The target is a bacterial DUF86 domain-containing protein, and the sequence shown may be a single domain of it. The site spans helices near both ends of the chain, the adjoining terminal loops, and a small patch from the middle of the sequence.

Target sequence: MRDYKLYLSDILESAKKILDYTKNITYDEFMLDSKTIDAVVRNLEIIGEAANKIPEKITALYPEIPWRSMIGMRNLLVHEYFGVSIKIIWETIKRDIPDLIKKIENINL

Starting binder, an antibody Fv: VH: QVQLVQSGGGLVKPGGSLRLSCAASGFTISKNIMSWIRQAPGKGLEWVSDIDPDGSDTEYADFVKGRLTISRDNVKNSMYLHMNSLRVEDTAVYYCARVGISSSVWGQGTLVTVSA VL: EIVMTQSPGTLSLSPGETATLSCRASQMIRPYLLAWYQQRRGQAPRLLIYGASDRATDTPDRFRGSGSGTDFILTISRLEPEDFAVYYCQYNGSSPITFGQGTKLEIK

Folding the sequences together gives this model.
């Protein structure tokens, strides 16, 4: 059974939601928007959870995709009840999420 | 240009056998699940079989169980459908495809006709 | 097994009109694995929409997908002659992968 297609689609869907939620806003606006921050954090958690469920035989085919970074971000968000820097979240949105979407869409499973 | 080119169809009697071939160009199939999908004349699309990237996991629709075998040769960049014990209801155009999440590539279709 | 049911079976319209095609899943599905395909006469199917609402490469913006849960809609605005074809919804989140039975969009 190829359930990992579900997890790849979860990553892609959540990544696109993050971009949609933060479209056309600045860092200063983001910092003040607790509802949007919460939505982004939840979707970053979903991304990491889904990445963690993809079998190694699949992730090994795509070493250019940052599987461990996605899992690591989720672990940080879940376990750091004071510690998540809004700046780190913003940098992830602006640098890493667009690149991730491109890479996942190129998988074509 | 990205394409799948099919061959191997034709007319066969019930109980007969055929091998369908599907060759990729413009991309390598080695990272992809590959699929066979068929369409009986005037009817809709119907999934037949999938094979995972290294060939270790194959799946088949119930209506073909034990009669069809999917295989791949990643070195030749090709996939095959071995068809045995064919029935009149297997008459269809057979498509090979890469059916991805956000994109798909389909062959031109190969007609298989099973008639007495 | 998840069954995808399309309606109507045939839809007769003129160029310039708006087509609304429906696809219903037998149970709740993940919308991001819901796709729409176009098949013109004598051709292989072509992916139009993935993720219920995302346009595939080269899909004109007059094609819009929407829906969630069990009910999904393909809307085709400002119909062009090349849009008169058969449309299938497809769900890729189960085994087997399932197609709807199709909606034929024909010129009035």

All structures and effects on binding described here come from computational prediction, not from experiments. Numbering is sequential along each chain. Binder residues carry the prefix H: (heavy) or L: (light), and unprefixed residues belong to the target. Each mutant is built on and compared with the baseline, the best design so far.

## Mutant 1

S to D at position H:102 leaves predicted affinity about the same and is not kept. In CDR-H3, serine hydrogen-bonds to the backbone of E105. Aspartate instead rests against E105, bringing like charges together, and L:Y50 loses its hydrogen bond to that glutamate. These changes look unfavorable, so the contacts do not explain the tolerance.

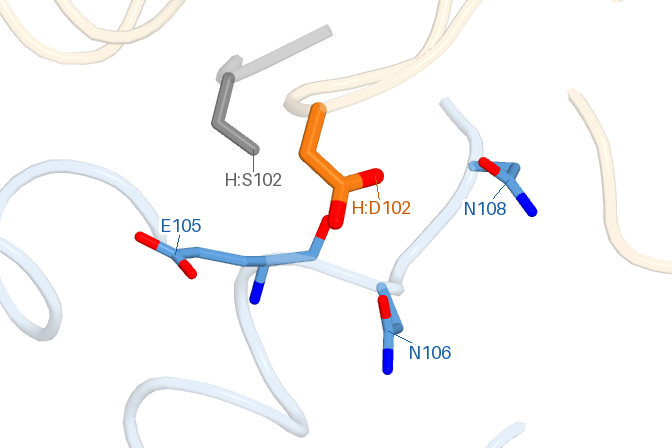
S to D at position H:102, with the old side chain gray, the new one orange, and target residues E105, N106 and N108 blue. Dashes in these pictures mark polar contacts in a single prediction; the text counts only contacts that most of the models share.

## Mutant 2

With N to W at position L:92, predicted affinity increases, and the mutant becomes the baseline. This CDR-L3 residue trades a hydrogen bond to K5 for packing against K5, L6 and S9, while the H:V99 backbone gains a hydrogen bond to K5. The broad indole ring may repay the lost bond by covering more of the helix.

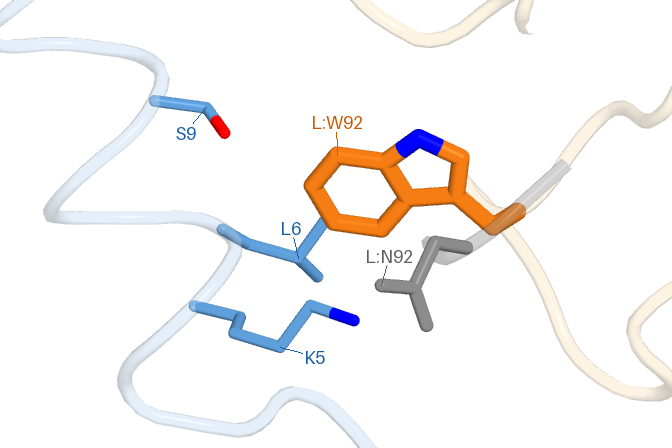
N to W at position L:92, beside K5, L6 and S9.

## Mutant 3

Y to M at position L:32, together with the reversion W to N at position L:92, is expected to enhance affinity, and both are carried forward. In CDR-L1, methionine keeps tyrosine's contacts with L12 and E13 and also reaches S9. L:N92 again hydrogen-bonds to K5.

Only L:M32 now differs from the starting design, so the net predicted gain belongs to it. A flexible side chain may fit this helical surface better than a rigid ring.

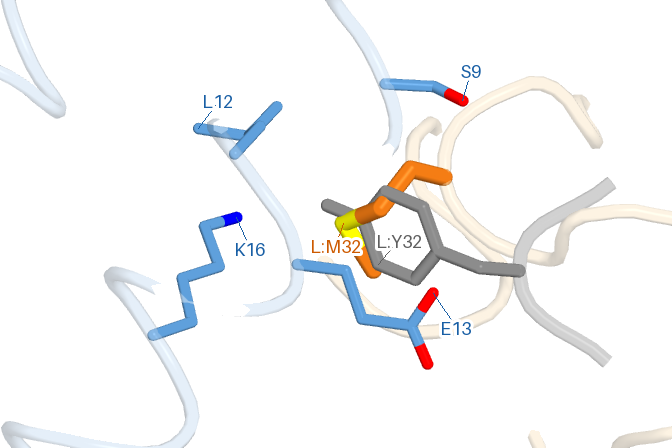
Y to M at position L:32, with S9, L12, E13 and K16.

## Mutant 4

The predicted effect of V to F at position H:99 is positive, and the mutation is kept. Valine in CDR-H3 only grazes N108 and L109, whereas phenylalanine forms a main-chain hydrogen bond with the L109 backbone. Nearby, H:R98 gains a hydrogen bond to N108 and H:I101 settles against I104 and E105, although H:D52 loses its salt bridge to K57. The ring probably acts indirectly, by shaping the loop against the target's C-terminus.

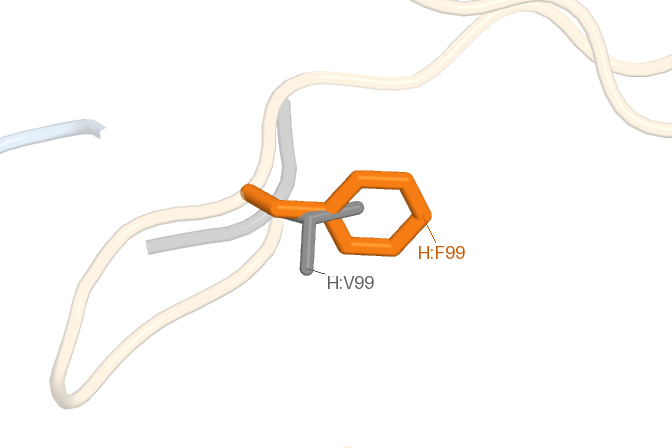
V to F at position H:99, with no target residue near enough to be drawn.

## Mutant 5

A mutant combining I to L at position H:33, G to D at position H:55 and P to K at position L:31 is more likely to bind, by the model. All three enter the baseline. Leucine in CDR-H1 still lies against R2 but gives up isoleucine's contact with L109. Before and after, H:55 has no lasting contact and L:31 only brushes E13. Elsewhere, L:S95 gains a hydrogen bond to R2 and H:D54 loses a salt bridge to K57. The contacts offer no clear explanation, and no single mutation can be credited.

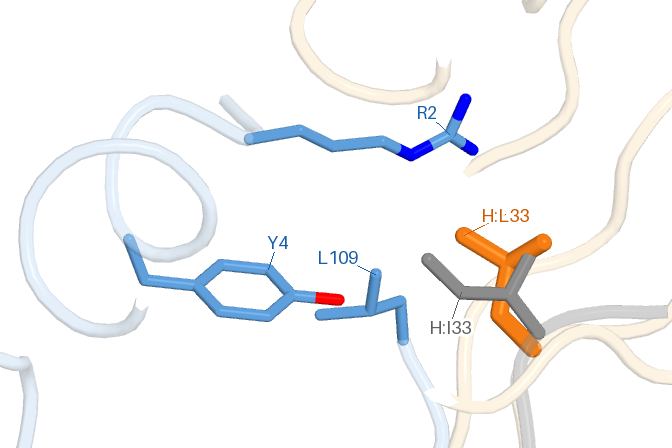
I to L at position H:33, near R2, Y4 and L109.

## Mutant 6

With L to I at position H:33, F to Q at position H:99 and M to Y at position L:32, predicted affinity decreases sharply, so the baseline stands. Isoleucine contacts Y4 and L109 instead of R2, and the L:S95 bond to R2 disappears. Glutamine preserves the backbone bond to L109, while tyrosine adds K16 to methionine's contacts. The loss may reflect poorer side-chain fit, consistent with mutants 3 and 4, but it cannot be divided among the mutations.

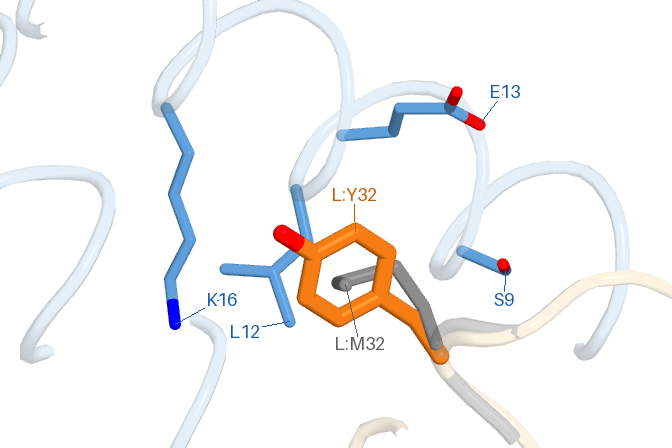
M to Y at position L:32, alongside S9, L12, E13 and K16.

## Mutant 7

N to Q at position H:32 plus G to T at position H:100 has a neutral predicted effect, and neither is retained. Glutamine touches N108 without asparagine's hydrogen bond. Where glycine makes little contact, threonine bonds to the E105 backbone and lies against N106 and I107. New backbone bonds reach N108, but H:R98 lets go of it and H:I101 loses its backbone bond to I107. Gains and losses plausibly cancel.

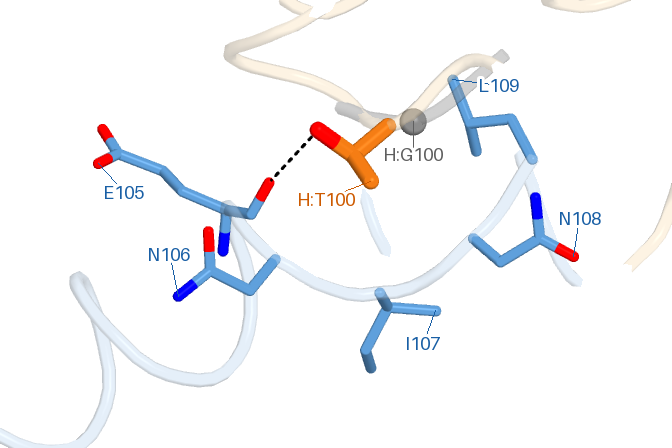
G to T at position H:100, with target residues E105 through L109.

## Mutant 8

Pairing L to I at position H:33 with S to G at position H:102 is expected to reduce affinity, and the pair is dropped. Isoleucine keeps R2 and adds L109. Glycine bonds to the E105 backbone through its own main chain but lacks serine's packing there. That loss, or a more flexible loop, could be responsible, though the isoleucine may also contribute.

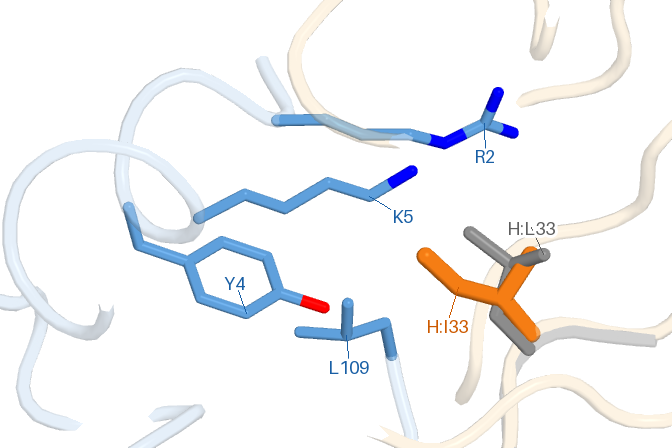
L to I at position H:33, with R2, Y4, K5 and L109.

## Mutant 9

R to K at position H:98 and G to R at position H:100 make the design less likely to bind, by the model, and are discarded. Lysine retains the hydrogen bond to N108 but not the packing. The new arginine contacts N106 through N108 and adds hydrogen bonds, yet H:I101 again loses its backbone bond to I107. Mutant 7 tolerates that loss, so arginine's bulk or the lysine substitution may account for the difference.

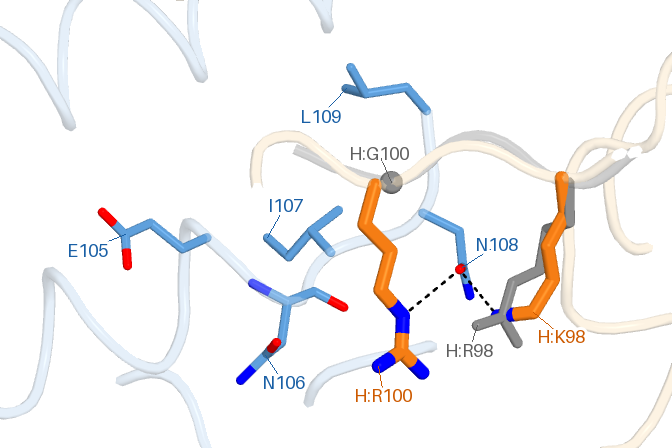
G to R at position H:100 and R to K at position H:98, beside E105 through L109.

## Mutant 10

After I to V at position L:29, predicted affinity is essentially unchanged, and isoleucine stays. Neither side chain makes a persistent target contact from this CDR-L1 position, which probably explains the indifference to size.

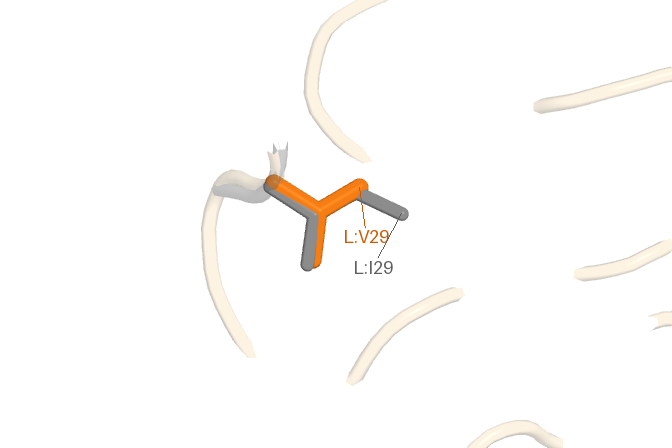
I to V at position L:29, with no target residue close enough to show.

## Mutant 11

S to T at position L:94 is expected to have little effect on affinity and is not adopted. Both residues merely skim K5 from CDR-L3, so the added methyl group appears to find nothing to grip.

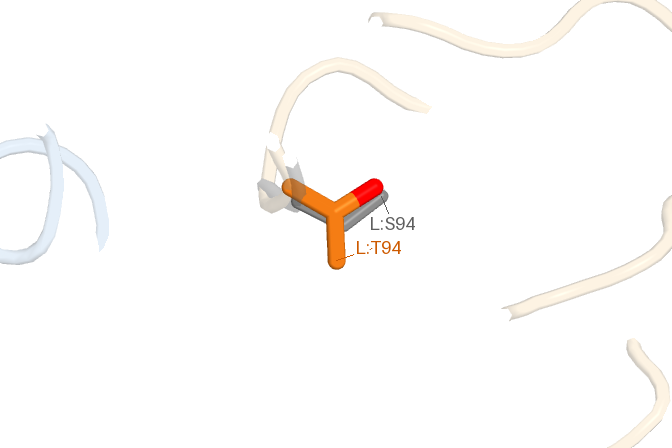
S to T at position L:94, with no target residue within drawing range.

## Mutant 12

The predicted effect of D to A at position H:57 is neutral, leaving the baseline in place. Neither residue steadily engages the target, suggesting that this CDR-H2 charge is dispensable. Elsewhere, L:L33 loses contact with target L6 at no evident cost.

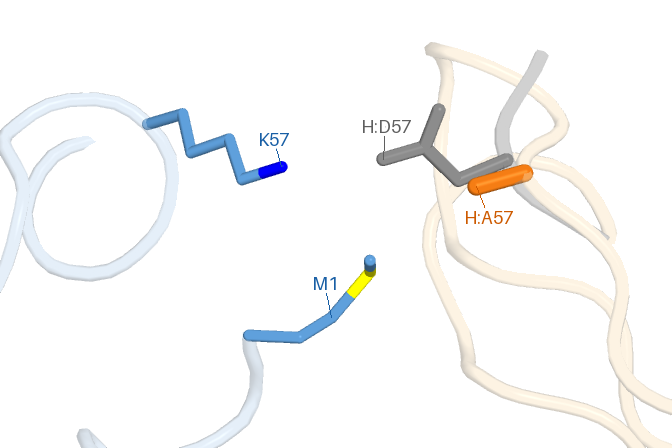
D to A at position H:57, near M1 and K57.

## Mutant 13

With D to N at position H:54, the design is about as likely to bind, by the model, and aspartate stays. Marginal contact with L61 gives way to packing against K57. R2 loses its links to H:E59 and L:S95 but gains a hydrogen bond to the H:D57 backbone, suggesting that it can exchange partners.

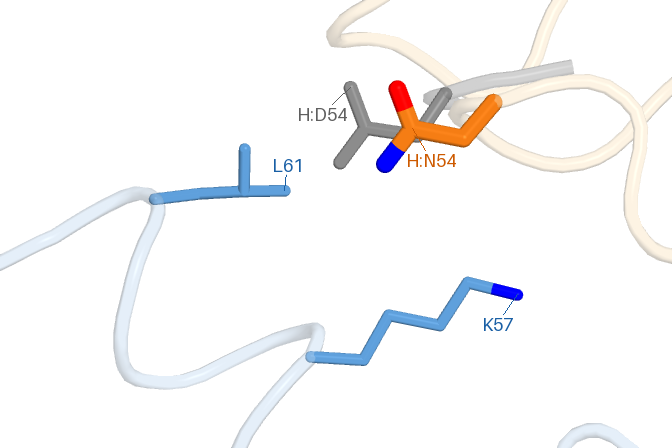
D to N at position H:54, with K57 and L61.

## Mutant 14

D to E at position H:57 with E to L at position H:59 leaves predicted affinity roughly level, and neither is kept. H:57 remains without a stable contact. Leucine gives up glutamate's salt bridge and hardly reaches R2, perhaps at little cost because other CDR-H2 acids also serve that arginine.

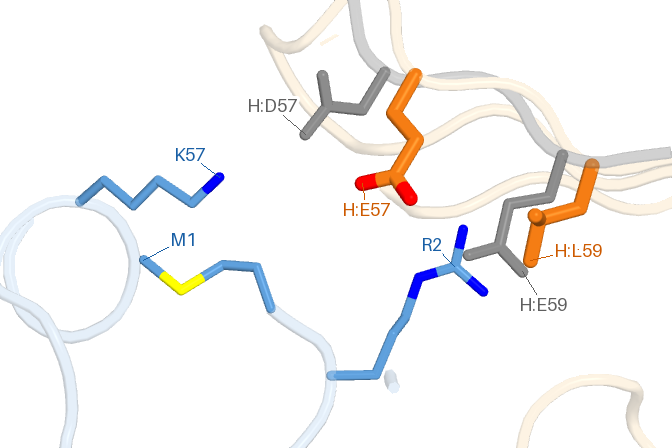
E to L at position H:59 and D to E at position H:57, with M1, R2 and K57.

## Mutant 15

E to D at position H:59 produces no appreciable change in predicted affinity and is not carried forward. The shorter acid loses the salt bridge to R2, supporting the inference that this interaction contributes little.

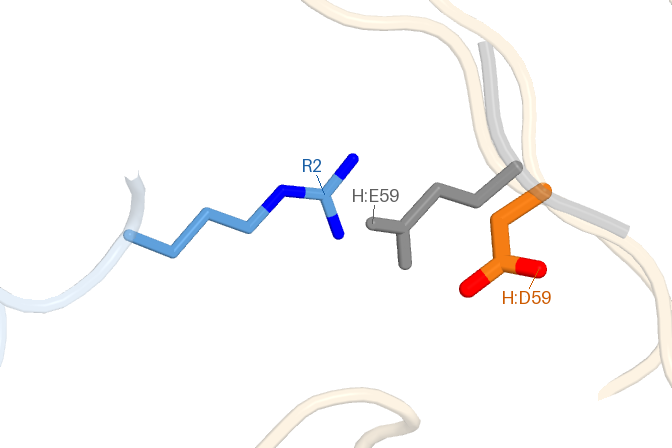
E to D at position H:59, shown with R2.

## The resulting design

Mutant 5 is the best design overall and, by the model, far more likely to bind than the start. Its confidently predicted complex carries the new residues H:L33, H:D55, H:F99, L:K31 and L:M32.

Final sequence: VH: QVQLVQSGGGLVKPGGSLRLSCAASGFTISKNLMSWIRQAPGKGLEWVSDIDPDDSDTEYADFVKGRLTISRDNVKNSMYLHMNSLRVEDTAVYYCARFGISSSVWGQGTLVTVSA VL: EIVMTQSPGTLSLSPGETATLSCRASQMIRKMLLAWYQQRRGQAPRLLIYGASDRATDTPDRFRGSGSGTDFILTISRLEPEDFAVYYCQYNGSSPITFGQGTKLEIK

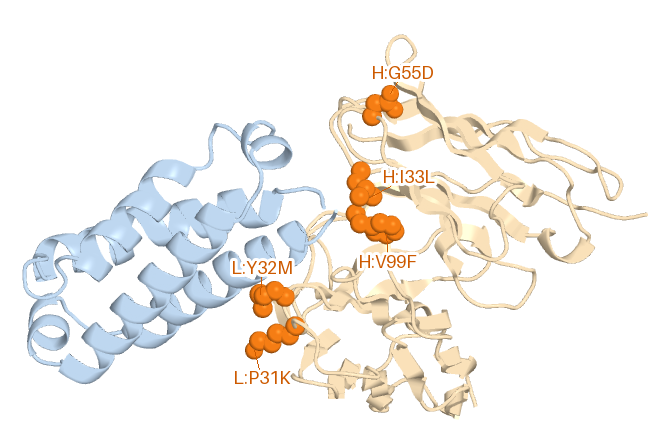
The whole final complex, with the target pale blue, the binder pale orange, and side chains that differ from the start as orange spheres.

On the target's N-terminal helix, the predictions favor flexible, nonpolar methionine over tyrosine at L:32, against S9, L12 and E13. Around it, L:L33 adds packing, L:N92 hydrogen-bonds to K5, and L:R30 and L:D54 pair with the opposite charges of D10 and K16.

At the C-terminus, they favor a CDR-H3 that pairs backbone with backbone, using aromatic H:F99 and hydrophobic H:I101. H:R98, H:G100 and H:S102 are best left alone, since no mutant replacing them raises predicted affinity. R2 is met by H:L33 and the acids H:D50 and H:D52, which are untested by mutation, whereas the charges at H:54, H:57 and H:59 each appear dispensable.

The predictions disfavor the combinations that restore isoleucine at H:33 while removing H:F99 and L:M32, or H:S102, as well as arginine at H:100 with lysine at H:98. Fit appears to matter more here than added contacts.